Minibinder variants against a Burkholderiales 2Fe-2S ferredoxin-type protein

The target is a 2Fe-2S ferredoxin-type domain-containing protein from Burkholderiales. Its site consists mostly of loops, which present a mix of charged, polar and hydrophobic residues to a helical minibinder of 93 residues. Structures and binding outcomes alike are predictions from a modeled interface, not measurements.

Target sequence: MSGGERSFSVRIAPAGWTFEAPRAMTLLEAAARAGVRLASSCRNGTCRACMCRLASGNVSYRIEWPGLLPEEKAQGFILPCVAMAASDLVIEAPQAVRNSASEAHRA

Starting binder sequence: SRFLRKHIGFVRRVFETMGYDERITRYVIRMIEEGRDREVMERMDRFINNYEELLKDNLEETGEPEDKINLKKIRKFKREFKVLKKEFKKYLQ

In silico complex, binder last:
């Protein structure tokens, strides 16, 4: 817990939700743990269904060749299904939703 | 170096079989055409091992038949790549 493992803060824009993303956990999994559903399909980094855009921060990838071209990476596109936080992040994911357990308190 | 030019078919087959968009496949093939054999070999090694680990984790989490099929595919490529690594080592001598 201490010293050996870092966790970063991730904010979802425009919704404003935040969650913690351990360095060794994909953004898709970390979001799911916090009740935030990001787009996904293959979960293997190839189909690009999970693609969204970083507004700030950096990611690393658990596979060598995520399904992004170099110019797409340079424009801030990421694949949360195989990306891990390398800093605090702000992610543009307007289609993200919270699961029903998170919404129960609004009524 | 020109070693991997003879093996573009293998590289293309790996990426196509695993479902990559052709543009990504072409990007890797271009590295080979530029003579970047050592870099491509090192990155292919990391790719295959990391992808195998990803697929094992996904299979353990979901149990989906597609994950099992893909795991078998990457393991086959891992065995084929092992042979290619031996050939590359001899080529560098």
């Amino acid at each position: 817990m201490s010293g050996g493992e870092r966790s970063f803060s991730v904010r979802i824009a425009p919704a404003g939700w935040t969650f913690e993303a351990p360095r060794a956990m994909t953004l898709l999994e970390a979001a799911a743990r916090a009740g935030v559903r990001l787009a996904s399909s293959c979960r293997n980094g190839t189909c690009r269904a999970c693609m969204c855009r970083l507004a700030s921060g950096n990611v690393s990838y658990r596979i060598e060749w995520p399904g992004l071209l170099p110019e797409e990476k340079a424009q801030g596109f990421i694949l949360p299904c195989v990306a891990m936080a390398a800093s605090d992040l702000v992610i543009e994911a307007p289609q993200a939703v919270r699961n029903s357990a998170s919404e129960a308190h609004r009524a | 170096s020109r070693f991997l030019r003879k093996h573009i078919g293998f590289v293309r087959r790996v990426f196509e079989t695993m479902g990559y968009d052709e543009r990504i496949t072409r990007y890797v093939i271009r590295m080979i055409e530029e003579g970047r054999d050592r870099e491509v070999m090192e990155r292919m090694d990391r790719f295959i091992n990391n992808y195998e680990e990803l697929l094992k984790d996904n299979l353990e989490e979901t149990g989906e038949p597609e994950d099992k099929i893909n795991l078998k595919k990457i393991r086959k490529f891992k065995r084929e790549f092992k042979v290619l690594k031996k050939e590359f080592k001899k080529y560098l001598q």

Each round is compared with the parent, the best design so far, and its changes carry forward only if the variant becomes the new parent. All changes are in the binder.

Round 1 makes R43I/M44I/R46H/L54D in helix 3. Binder Arg43 and Arg46 form salt bridges with target Glu64, binder Arg43 and Met44 lie against target Trp65, and Leu54 meets target Asn44, Arg62 and Ile63. The set is predicted to be strongly deleterious. The variant cannot be placed reliably on the target, and this round alone cannot show which change is responsible.

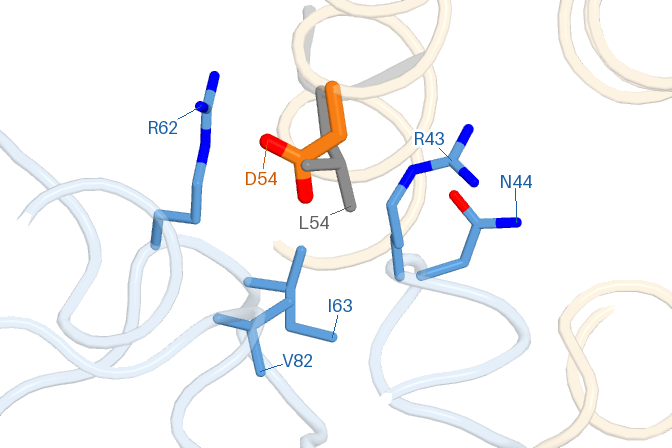
L54D, with the variant laid onto the parent's pose, shows the old side chain in gray, the new one in orange, and target Arg43, Asn44, Arg62, Ile63 and Val82 in blue. Only one of the repeated predictions is pictured each time, with dashes for its possible hydrogen bonds; a bond that most other predictions lack is treated as absent in the text.

Round 2 makes M18W/G19N/I24T/R46N. Met18 and Gly19 graze target Thr46, Ile24 in helix 2 rests on target Gly67, Leu68 and Leu69, and Arg46 pairs with target Glu64. The variant is expected to be a weaker binder. Trp18 makes a backbone hydrogen bond to target Thr46 and Asn19 stays peripheral, while Thr24 hardly reaches the target leucines and Asn46 touches target Glu64 without a charge pair. Lost hydrophobic packing at position 24 is a plausible cause, though it is not isolated.

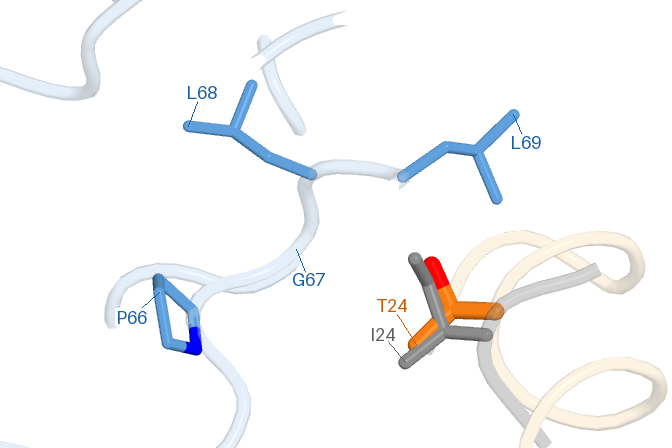
I24T is shown with target Pro66, Gly67, Leu68 and Leu69.

Round 3 makes R43I alone, replacing the binder arginine that pairs with target Glu64 and lies along target Trp65. The change is predicted to be strongly deleterious. No dependable bound arrangement emerges. Arginine probably suits this spot because it offers both a positive charge for the carboxylate and a long side chain for the indole ring.

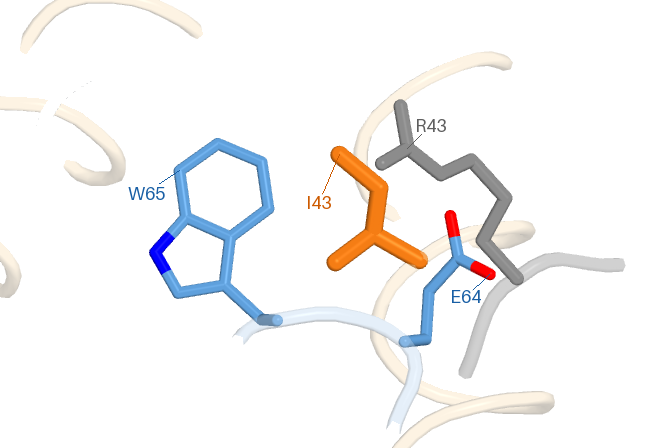
R43I is shown with target Glu64 and Trp65.

Round 4 makes N50S in helix 3, where Asn50 only brushes target Arg62 and Ile63. It is predicted to be neutral. Ser50 hydrogen bonds to the backbone of target Glu64, and binder Arg46 settles against that glutamate, apparently with little net benefit.

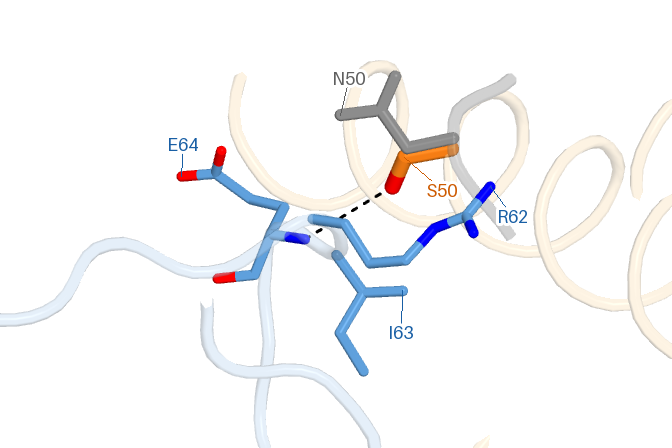
N50S appears beside target Arg62, Ile63 and Glu64.

Round 5 makes G19S in the loop after helix 1, where glycine scarcely meets target Thr46. Predicted binding is about the same. Serine is just as peripheral, which may explain the tolerance, although binder Tyr20 loses its contact with target Gly67.

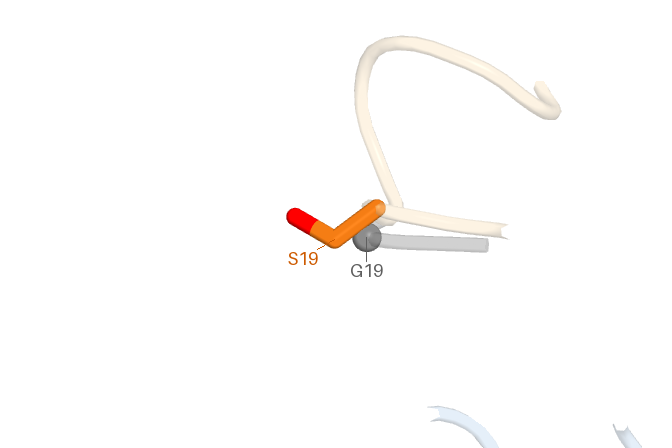
G19S is shown with no target residue close enough to draw.

Round 6 makes L54E, replacing the leucine that sits against target Asn44, Arg62 and Ile63. A weaker binder is expected. Glu54 forms a salt bridge with target Arg62, but binder Asp57 loses its own, and contacts shift as far away as helix 2. The variant seems to give up nonpolar packing merely to exchange one charge pair for another.

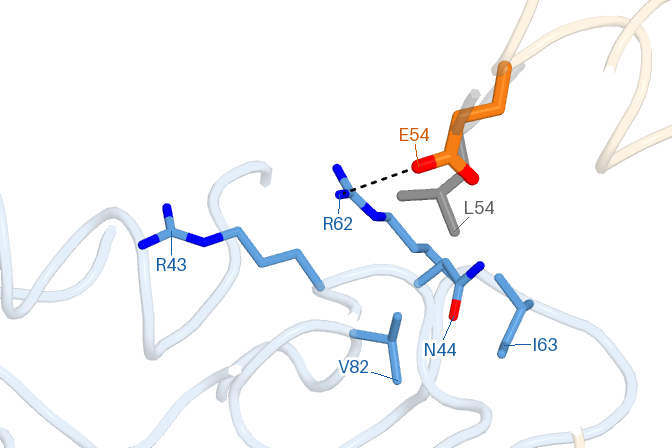
L54E appears among target Arg43, Asn44, Arg62, Ile63 and Val82.

Round 7 makes L54I, replacing the same leucine against target Asn44, Arg62 and Ile63. The change is predicted to be beneficial, and the variant becomes the parent. Ile54 keeps contact with target Arg62 and Ile63, binder Asn50 now rests on both, and binder Phe47 reaches target Ile63. The beta-branched side chain may preserve the hydrophobic patch while letting its neighbors sit closer.

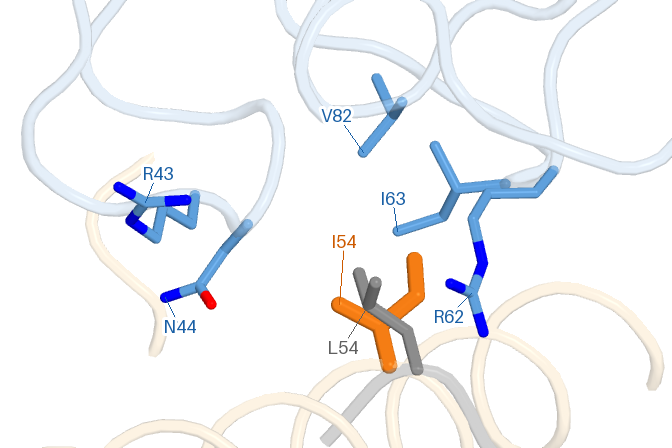
L54I appears among target Arg43, Asn44, Arg62, Ile63 and Val82.

Round 8 makes N58L in helix 3. Asn58 touches target Arg43 and hydrogen bonds to its backbone and to target Asn44. The variant is expected to be a much weaker binder. Leu58 still touches target Arg43 but makes neither bond, and binder Phe47 and Asn50 lose some of their recently gained packing. In this parent, leucine apparently offers too little to replace the polar contacts.

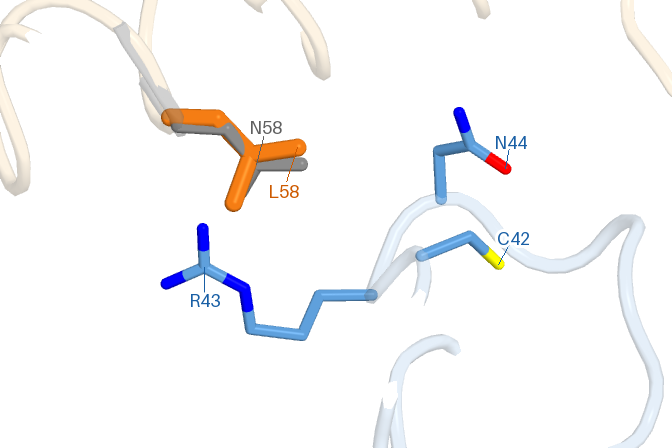
N58L is shown with target Cys42, Arg43 and Asn44.

Round 9 makes F47M in helix 3, where the ring spans target Ile63, Glu64 and Trp65. It is predicted to be strongly deleterious. Met47 retains only target Trp65, and among other shifts binder Tyr51 also leaves target Ile63. Poorer coverage of that isoleucine may contribute.

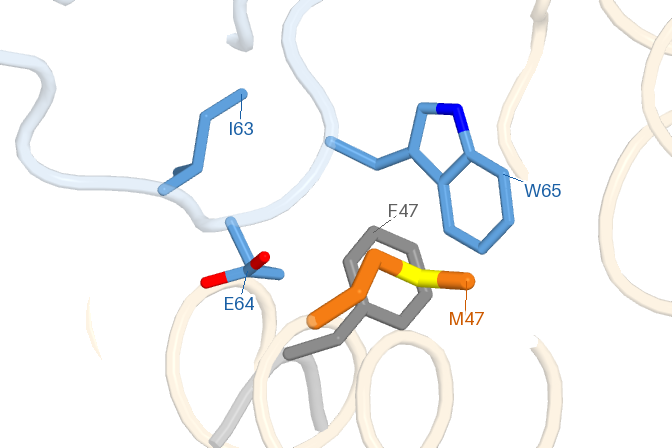
F47M is shown with target Ile63, Glu64 and Trp65.

Round 10 makes Y51L, a helical turn further on, where tyrosine contacts target Asn44, Thr46 and Ile63. The variant is expected to be a stronger binder and becomes the parent. Leu51 keeps target Asn44 and Ile63, and binder Leu55 now reaches target Asn44 too. A less bulky but still substantial hydrophobic group probably fits these loops better.

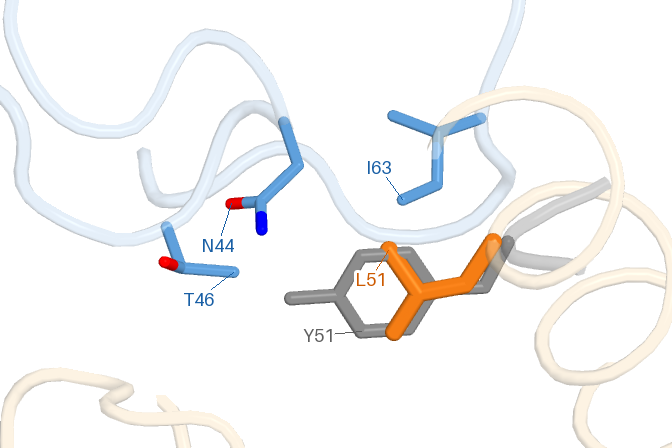
Y51L appears beside target Asn44, Thr46 and Ile63.

Round 11 makes G19Q at the loop glycine that grazes target Thr46. The change is predicted to be neutral. Even the longer glutamine barely engages that threonine, suggesting that this position lies at the rim of the interface.

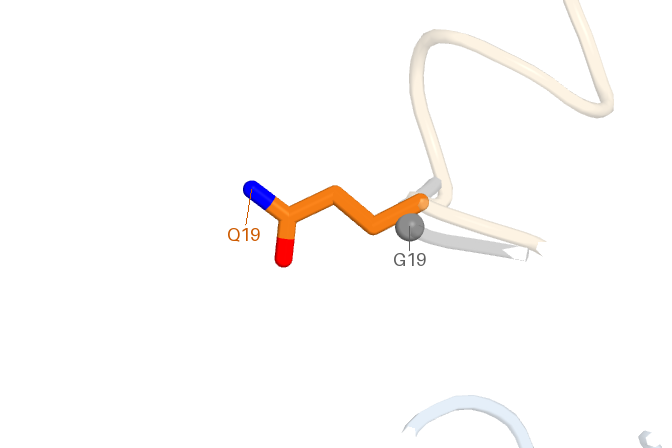
G19Q is shown with no target residue near enough to include.

Round 12 makes L51T, replacing the leucine that lies against target Asn44 and Ile63. It is predicted to be deleterious. Thr51 keeps only a glancing contact with target Ile63 and is probably too short and polar to fill the space.

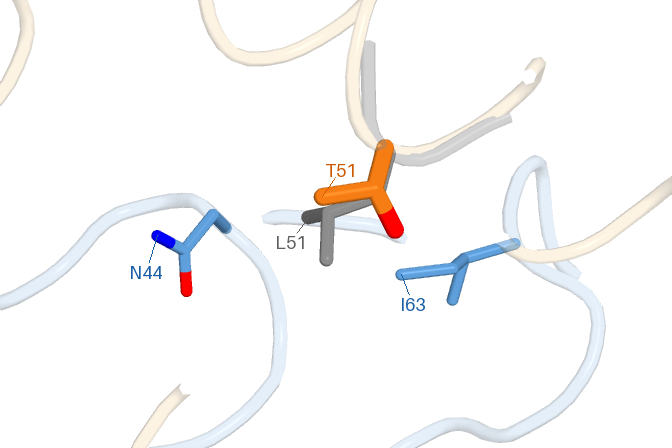
L51T is shown with target Asn44 and Ile63.

Round 13 makes L51M/N58L/E66R/D67Y. Leu51 contacts target Asn44 and Ile63, and Asn58 hydrogen bonds to the backbone of target Arg43. In helix 4, Glu66 has no consistent partner and Asp67 skims target Cys42. The set is predicted to be beneficial, and the variant becomes the parent. Met51 keeps the leucine's partners, Leu58 rests on target Arg43 and Asn44, and Arg66 and Tyr67 hydrogen bond to the backbones of target Ser41 and Cys42, respectively. These bonds may offset the cost N58L showed alone, but no single change can be credited.

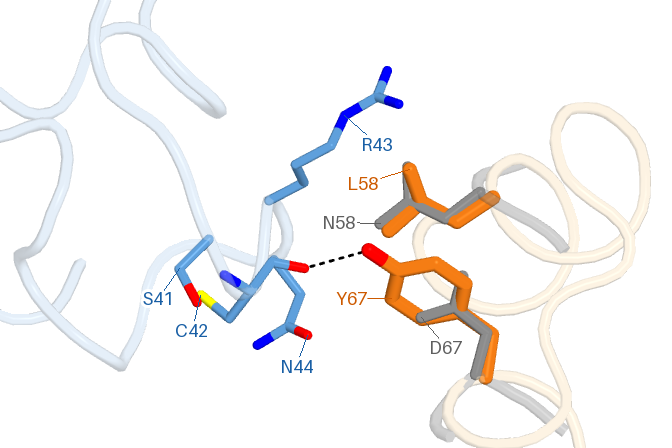
N58L/D67Y is shown with target Ser41, Cys42, Arg43 and Asn44.

Round 14 makes M31V in helix 2, where methionine lightly touches target Trp65. Binding is expected to stay about the same. Val31 is equally marginal, and binder Met44 comes off that tryptophan, suggesting that neither methionine contributes much there.

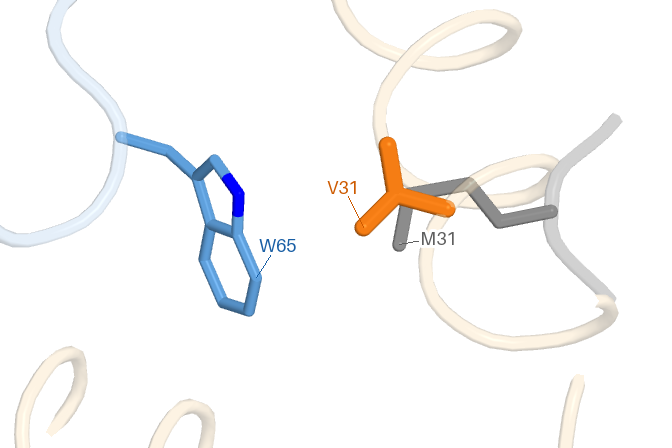
M31V appears beside target Trp65.

Round 15 makes F47V, replacing the ring across target Ile63, Glu64 and Trp65. It is predicted to be neutral. Val47 holds target Ile63 and Trp65, though binder Met51 and Met44, respectively, lose them. Keeping contact with both from position 47 may distinguish valine from methionine, but the parents differ, and the contacts do not fully explain the contrast.

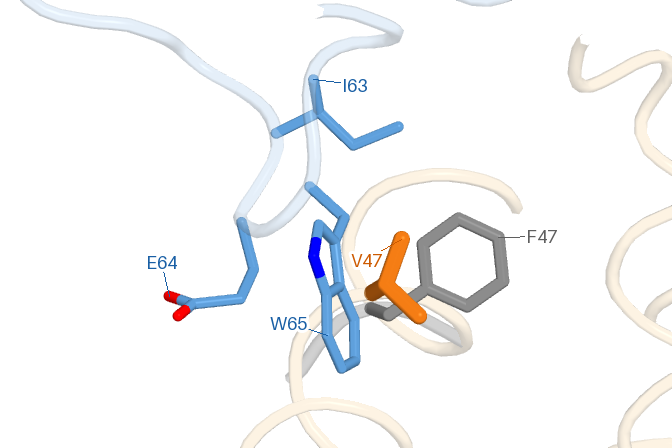
F47V is shown with target Ile63, Glu64 and Trp65.

Round 16 makes R23Y/R46E/F47Y/R66L. Arg23 in helix 2 lies on target Leu69 near the like charge of target Arg48, Arg46 pairs with target Glu64, Phe47 spans target Ile63 to Trp65, and Arg66 bonds to the backbone of target Ser41. A much weaker binder is expected. Tyr23 hardly reaches target Leu69, Glu46 sits against target Glu64, Tyr47 retains target Ile63 and Trp65, and Leu66 has no stable contact. Repulsion between the glutamates and the lost hydrogen bond are plausible causes that cannot be separated from the other effects.

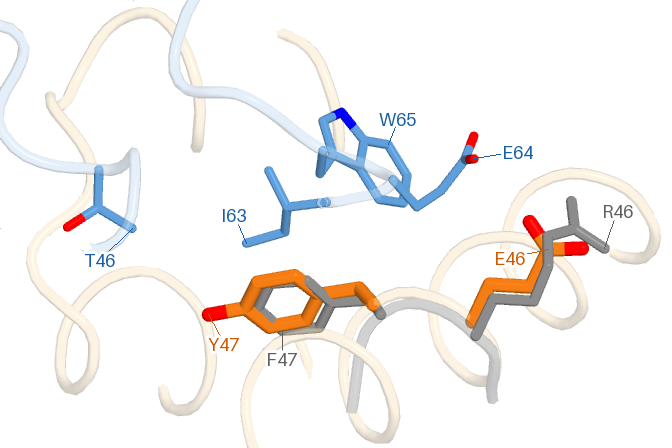
R46E/F47Y is shown with target Thr46, Ile63, Glu64 and Trp65.

Round 17 makes R46V, replacing an arginine salt-bridged to target Glu64. The change is predicted to be neutral. Val46 still touches the glutamate, and the bridge may be dispensable because binder Arg43 already supplies a countercharge.

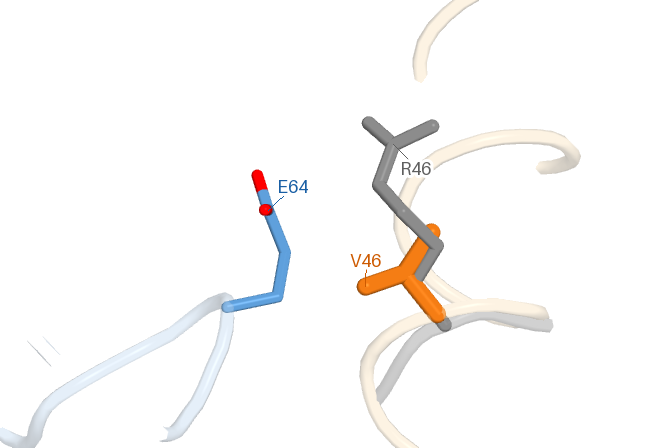
R46V appears beside target Glu64.

The best design is the round 13 variant, which differs from the start by Y51M/L54I/N58L/E66R/D67Y. It is expected to be a much stronger binder than the start, and its interface is modeled with confidence.

Final binder sequence: SRFLRKHIGFVRRVFETMGYDERITRYVIRMIEEGRDREVMERMDRFINNMEEILKDLLEETGEPRYKINLKKIRKFKREFKVLKKEFKKYLQ

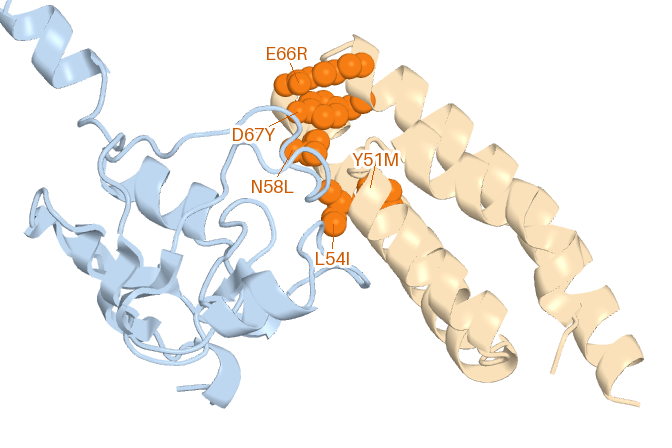
The final complex shows the target in pale blue and the binder in pale orange, with side chains that differ from the start as orange spheres.

The predictions favor a binder that surrounds target Trp65, pairs with target Glu64 and covers target Ile63. Arginine at binder position 43 appears central to the first two jobs. Along the same helix, they favor hydrophobic side chains of particular shapes: phenylalanine or valine at 47, leucine at 51 (or methionine, seen only in combination), and isoleucine at 54. Binder Phe15, Tyr20 and Val28 also line the tryptophan, though none is varied, and binder Ile24 covers target Gly67 to Leu69. Binder Arg66 and Tyr67 extend the interface to the backbone of target Ser41 and Cys42, and Leu58 is favored only in the set that includes them. Binder positions 19, 31, 46 and 50 tolerate the single changes tried.

The predictions disfavor isoleucine at binder position 43, methionine at 47, a short polar residue at 51, an acid at 54, and removing the Asn58 hydrogen bonds without other changes. Threonine at 24 and an acid at 46, facing target Glu64, also look unfavorable, although both appear only in combined changes.